The target was large ribosomal subunit protein uL22: MTARIDDTAAEENPRAVARARFVRVTPMKARRVVELIKGRSASEALAVLQFAPQAASGPVSKVLASAVANAENNLSLDPDTLWVHRAYVDEGPTLKRFRPRAQGRAYRIRKRTSHITVEVESRPKKVASKSKSQKGSAR

The starting binder was a nanobody, numbered here sequentially along its chain: QVQLQESGGGLVQPGGSLRLSCAASGSISSDYLMGWYRQAPGKQREPVAISISAGITLYAEPVKGRFTISRDNAQNKVYLQMNSLKPEDTAVYYCWLLERGSKEPSWGQGTQVTVSS

In silico complex, binder last:
């Protein structure tokens, strides 16, 4: 009766994440777009991003779609139950680019990059207790 | 099921104004997005304006400053005031509604807007 190693991890809704690193958009521009999708359902967030005119809307939309696909493919979650749980932007490295010009003038172009992270969470509707707290119920 | 009915389209001269309206009917949750798309001949349907949360609106770049979206939540209507119209605004304008949690938006039948001399 002692073969049980039990991990009573906290009960939480299932989540999936996606990231894009080294995206060629500044962190400030990406953060403005990310703010539009926080706290929305995945379907609403994708629709909102079609209206956002900023350059970061494409990359953010792709990361969100990837997080939804990860939830579907890896966790078998229904996409219609998914909500944007976390979305954030980290500053990536500055990329150096040279644009050589005739006449000996060379311009060094420095572009900040961004790391975009989107995490979706399934919000189940018919949740019975799924707790592993069964350790106490035998009494 | 939600049904959408647009009105207010027509022919107008450049620089003129039109006001589109869209009425939503049927069983609608209290938490939904409404907005407008348009489709010009030979082009893909494109976003125009959306009302997302109380008082927050977004506009496509070509219409910023000229178009204003507003909502009447009591009557489930959305309006698009279009000022300083240009020939490039000529398109069929579609009302659009997405309820929270829905898979697919509801679309209206479209109303033609033509801006021509």

The site on uL22 comprised helical residues Leu36, Ser43, Glu44, Ala47, Val48, Gln50, Phe51 and Asp80, strand residue Trp83, and loop residues Gly39, Arg40, Ser41, Ala52 and Pro53. All structures and binding effects described here were computed; none were measured. Each trial edited the current lead, initially the starting nanobody, which could not be placed reliably on the target.

Trial 1 made E99D/R100T in CDR3, shortening an acid and removing a positive charge, neither with known partners. The variant seemed, in prediction, to bind less strongly than the current lead. Its position on the target remained uncertain, so contacts offered no explanation.

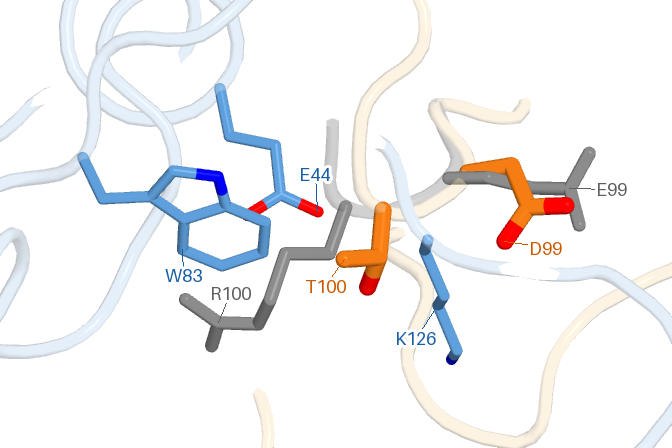
E99D/R100T with the designs superposed, showing old side chains in gray, new ones in orange and target residues Glu44, Trp83 and Lys126 in blue. Throughout, dashed lines are the polar contacts of just the one model drawn; the description keeps to bonds found in a majority of the models.

Trial 2 combined S53T in CDR2 with K103G in CDR3, adding a methyl group and deleting a basic side chain where no contacts were established. Relative to the current lead, predicted affinity was lowered. No dependable binding mode emerged, and the two effects could not be separated.

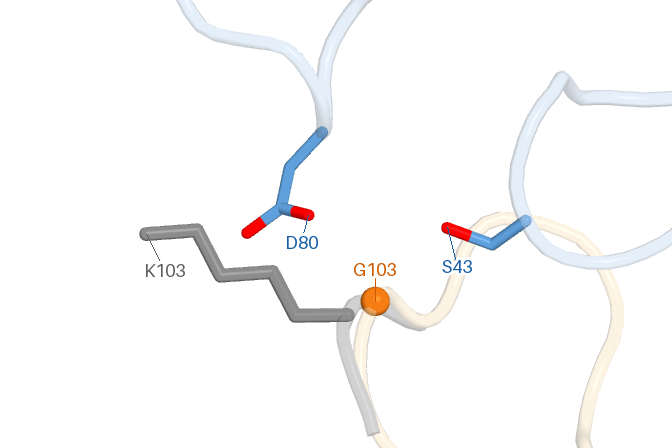
K103G with the designs superposed, near target Ser43 and Asp80.

Trial 3, L33N/L58W, replaced two leucines of undefined role, one in CDR1 with a polar amide and one in CDR2 with a bulky ring. Computed binding went down against the current lead. The complex stayed unresolved, leaving open whether polarity or bulk was responsible.

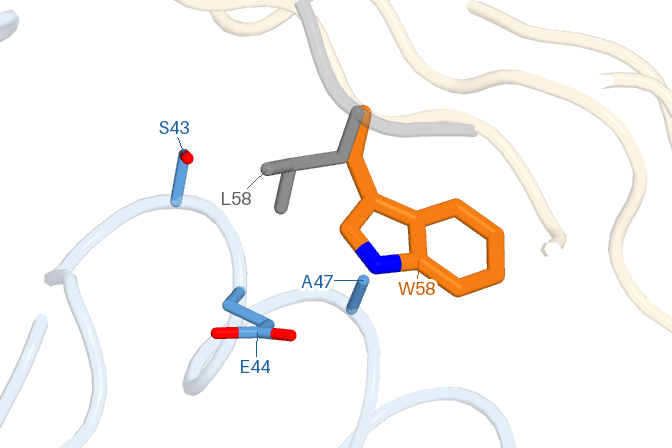
L58W with the designs superposed, near target Ser43, Glu44 and Ala47.

Trial 4, L58V/R100W, shortened the CDR2 leucine and made the CDR3 arginine aromatic, both still without assigned partners. The modelled complex bound less tightly than that of the current lead. The added ring brought no well-defined interface.

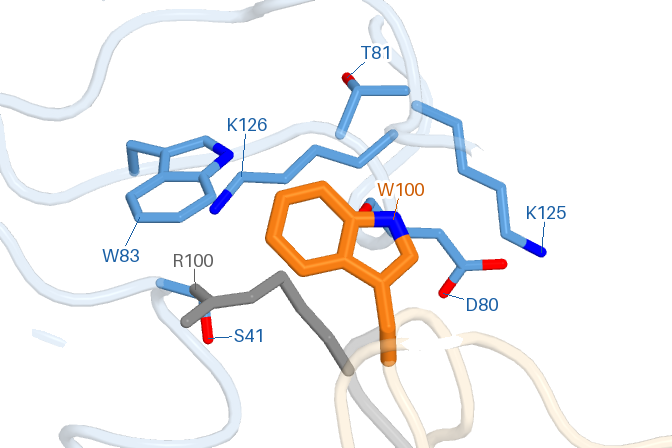
R100W with the designs superposed, near target residues including Ser41, Asp80 and Trp83.

Trial 5, I52F/S102R, put a ring in CDR2 and a long cation in CDR3, replacing smaller residues whose contacts were unknown. The binder with these edits was predicted to underperform the current lead. Its orientation was too uncertain to suggest why.

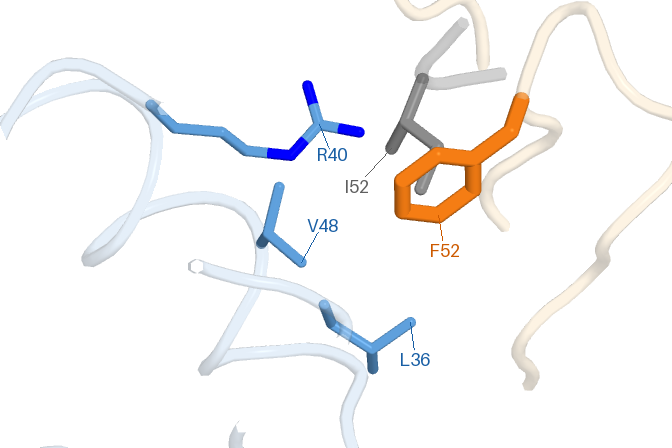
I52F near target Leu36, Arg40 and Val48.

Trial 6, I52W/L98Y, exchanged aliphatic residues in CDR2 and CDR3, neither yet located against the target, for aromatics. This variant appeared in the model to bind less strongly than the current lead. Neither ring found an identifiable partner.

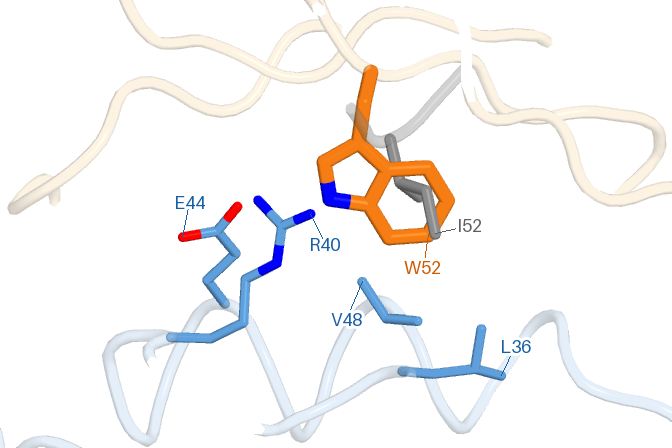
I52W with the designs superposed, near target Leu36, Arg40, Glu44 and Val48.

Trial 7 made R100V alone, substituting a small branched hydrocarbon for the unplaced arginine. Expected affinity fell below that of the current lead. The loss belonged to this one edit, but without a trustworthy structure its cause was unclear.

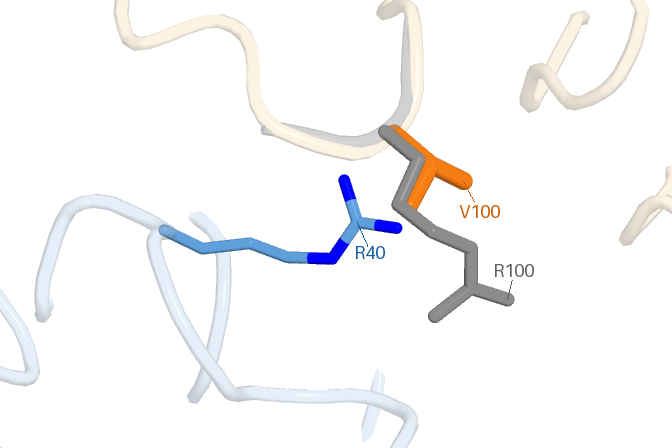
R100V with the designs superposed, near target Arg40.

Trial 8, I50P/I52G, replaced two CDR2 isoleucines that had no established contacts. Predicted binding was down against the current lead, and the placement stayed unsettled. Proline restricts a backbone and glycine loosens it, so either might have disturbed the local fold.

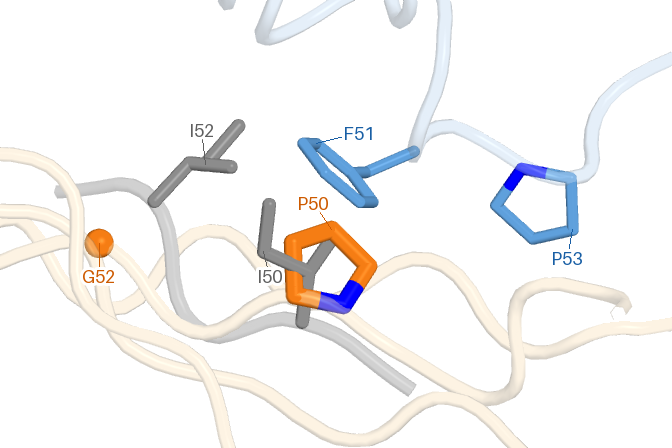
I50P/I52G with the designs superposed, near target Phe51 and Pro53.

Trial 9 made L98F alone, turning the CDR3 leucine, still without a known partner, into a nonpolar ring. The complex was predicted to bind far more tightly than that of the current lead, and the edit was kept. The nanobody now adopted a well-defined position, with Phe98 resting on target Ser43 and Ala47. Small side chains leave a helix surface accessible, and a flat ring plausibly covered it better than leucine could.

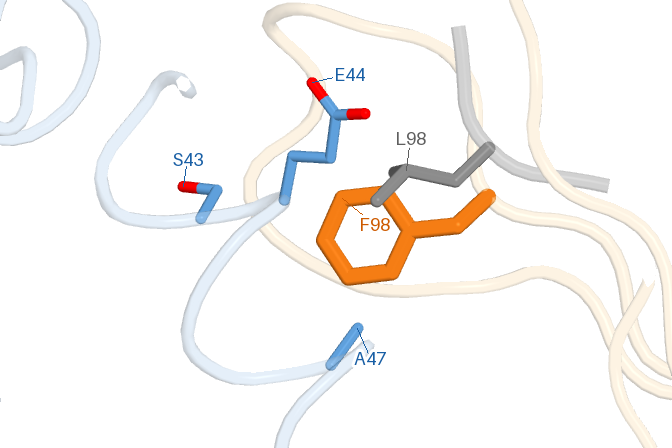
L98F near target Ser43, Glu44 and Ala47.

Trial 10 made S53T/S102G. Binder Ser53 had grazed target Arg40, and Ser102 had grazed target Ser43. The edited binder was computed to outbind the current lead, and both edits were carried forward. Thr53 had no persistent contact, Gly102 lay lightly against target Ser41 and Ser43, and the backbone of neighboring Gly101 gained a hydrogen bond to target Glu44. Glycine may have let CDR3 bend toward that acid, although its effect was not isolated.

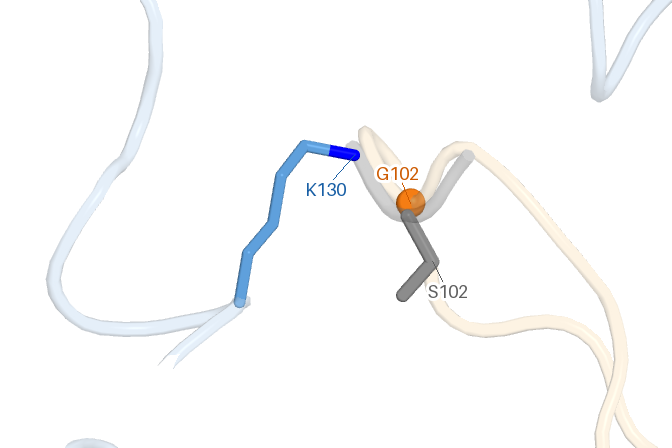
S102G with the designs superposed, near target Lys130.

Trial 11 made R100N/G102S. Binder Arg100 had hydrogen-bonded to the backbone of target Gly39, while Gly102 had skimmed target Ser41 and Ser43. The variant seemed, by computation, to bind less strongly than the current lead. Asn100 hydrogen-bonded to target Glu44 and lay against it and Trp83, but Ser102 brushed only Ser43, and Gly101 lost its bond to Glu44. That backbone bond had now come and gone with Gly102, suggesting that it depended on the loop's flexibility.

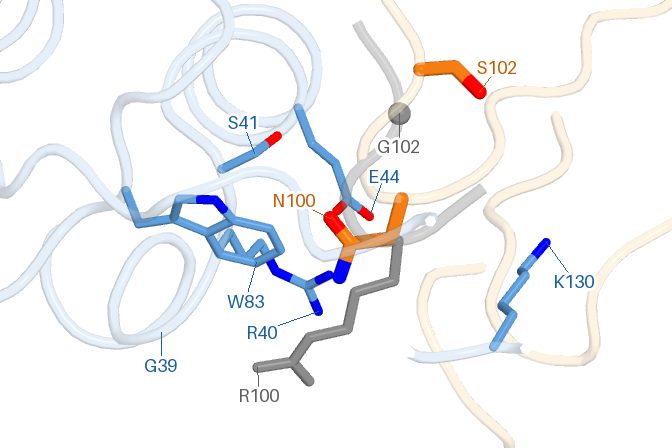
R100N/G102S near target Gly39, Arg40, Ser41, Glu44, Trp83 and Lys130.

Trial 12 made L58P/G102K. Binder Leu58 had nestled against target Leu36 and Phe51, and Gly102 had sat lightly by the two target serines. Relative to the current lead, predicted affinity was sharply lowered, and the binder could no longer be placed reliably. Proline could have spoiled the hydrophobic packing, or lysine could have crowded the CDR3 turn.

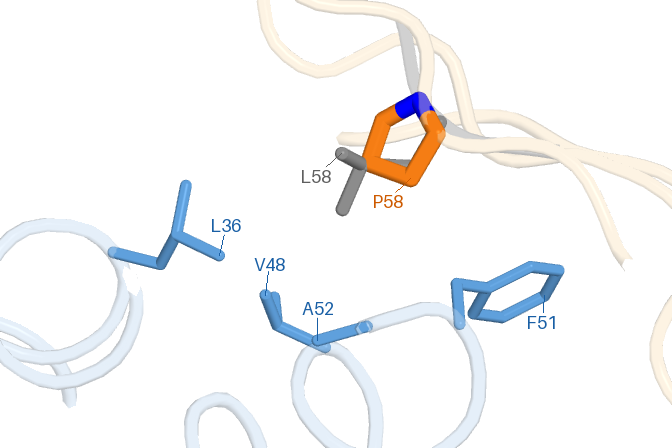
L58P with the designs superposed, near target Leu36, Val48, Phe51 and Ala52.

Trial 13 made A54V/R100H. Ala54 in CDR2 had no lasting contact, and Arg100 had bonded to the backbone of target Gly39. Modelled binding was up against the current lead, and both edits were retained. Val54 stayed off the interface, while His100 hydrogen-bonded to target Glu44 and leaned on Trp83. An imidazole suits such neighbors, offering both a donor and a flat face. Asn100 had made similar contacts in a losing variant, however, so keeping Gly102 or adding Val54 may also have mattered.

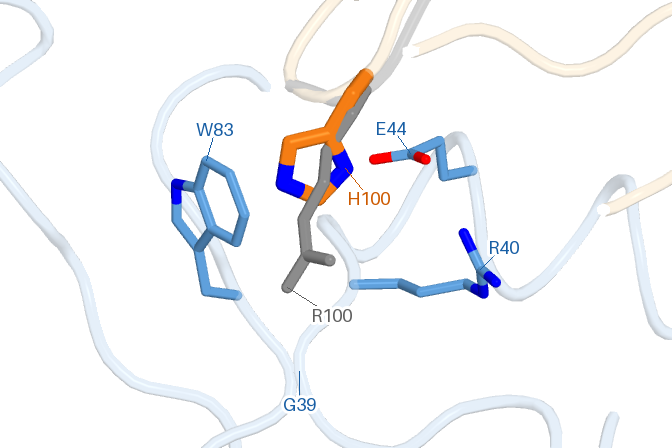
R100H near target Gly39, Arg40, Glu44 and Trp83.

Trial 14 made S29P/G55D in CDR1 and CDR2, where neither old residue had touched the target consistently. The complex was expected to bind more tightly than that of the current lead, and the pair was adopted. Neither new residue made a steady contact, so the interface did not explain the gain. Stiffening of the loops was one possibility.

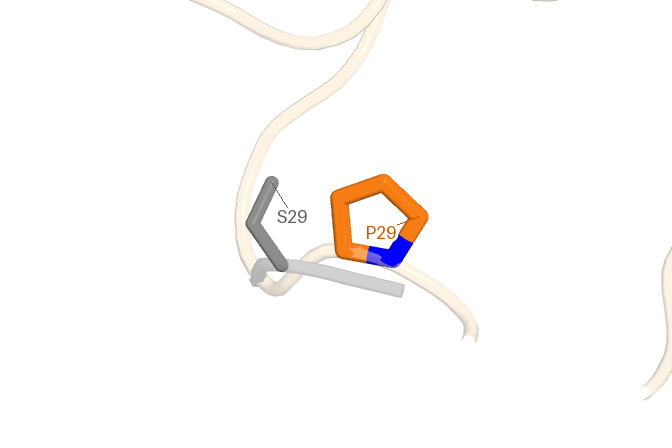
S29P, with no target residue close enough to be drawn.

Trial 15 made L58V alone, at a CDR2 leucine that now lay against target Leu36, Phe51 and Ala52. The binder with this edit was predicted to underperform the current lead. Val58 kept Leu36 and Phe51 but no longer reached Ala52. Being a carbon shorter, it probably filled the hydrophobic patch less completely.

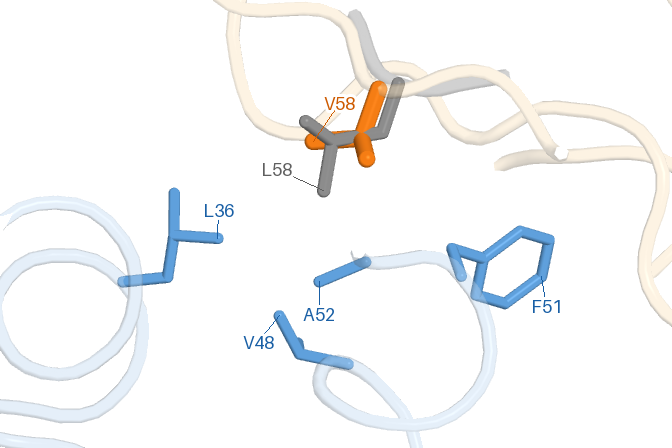
L58V near target Leu36, Val48, Phe51 and Ala52.

Trial 16 made F98Y, adding a hydroxyl to the ring that covered target Ser43, Glu44 and Ala47. The variant appeared, in prediction, to bind less strongly than the current lead. Tyr98 touched the same residues, so contacts alone did not account for the loss. The hydroxyl gained no hydrogen bond to the target and may have been costly to strip of water.

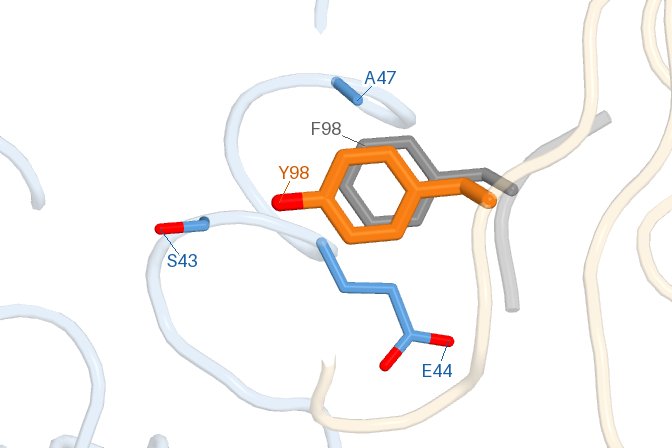
F98Y near target Ser43, Glu44 and Ala47.

Trial 17 made L33N/G101T, at two binder residues that engaged target Glu44, Leu33 by packing and Gly101 through a backbone hydrogen bond. Computed affinity fell far below that of the current lead, and the defined binding mode was lost. Asparagine may have removed nonpolar support, or branched threonine may have distorted the turn; the pairing left the blame unassigned.

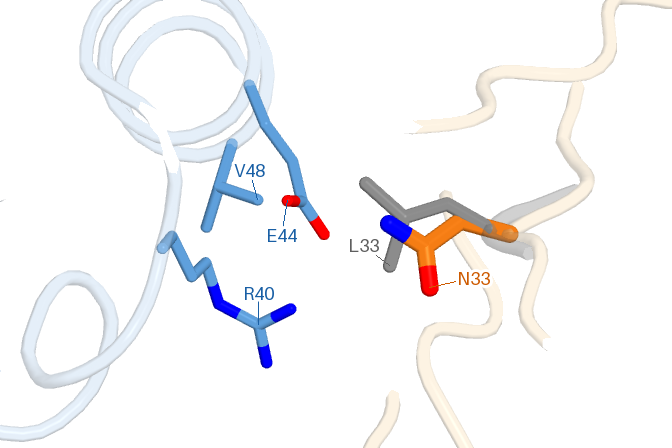
L33N with the designs superposed, near target Arg40, Glu44 and Val48.

The best design came from trial 14 and carried S29P/S53T/A54V/G55D/L98F/R100H/S102G. It had a well-defined interface and was predicted to bind far better than the starting nanobody.

Its sequence was: QVQLQESGGGLVQPGGSLRLSCAASGSIPSDYLMGWYRQAPGKQREPVAISITVDITLYAEPVKGRFTISRDNAQNKVYLQMNSLKPEDTAVYYCWLFEHGGKEPSWGQGTQVTVSS

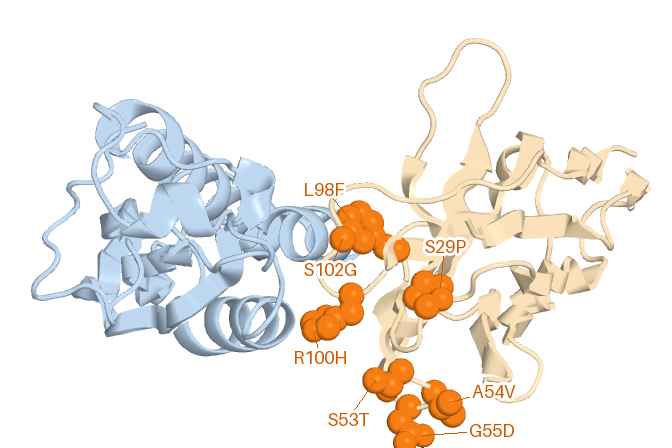
The whole final complex, with the target pale blue, the binder pale orange and side chains that differ from the start as orange spheres.

The predictions favored, first, nonpolar cover for the target's helical surface. Phenylalanine at binder position 98, lying over target Ser43, Glu44 and Ala47, did better than either leucine or tyrosine. Target Phe51 was surrounded by binder Ile50, Leu58 and Trp96 and by framework residues Tyr37 and Pro47, with Tyr37 also hydrogen-bonding to target Gln50. At position 58, leucine's reach to target Ala52 was preferred over the shorter valine.

They also favored a compact, polar CDR3 turn. Target Glu44 took hydrogen bonds from binder His100 and the Gly101 backbone, with Leu33 packed alongside. The Gly102 backbone bonded to target Ser41, and binder Lys103 formed a salt bridge with target Asp80. The clearest things to avoid were a smaller or hydroxyl-bearing residue at 98 and a shorter one at 58. Side chains at 101 or 102, proline at 58, asparagine at 33 and loss of Lys103 also accompanied weaker predicted binding, though only in paired edits.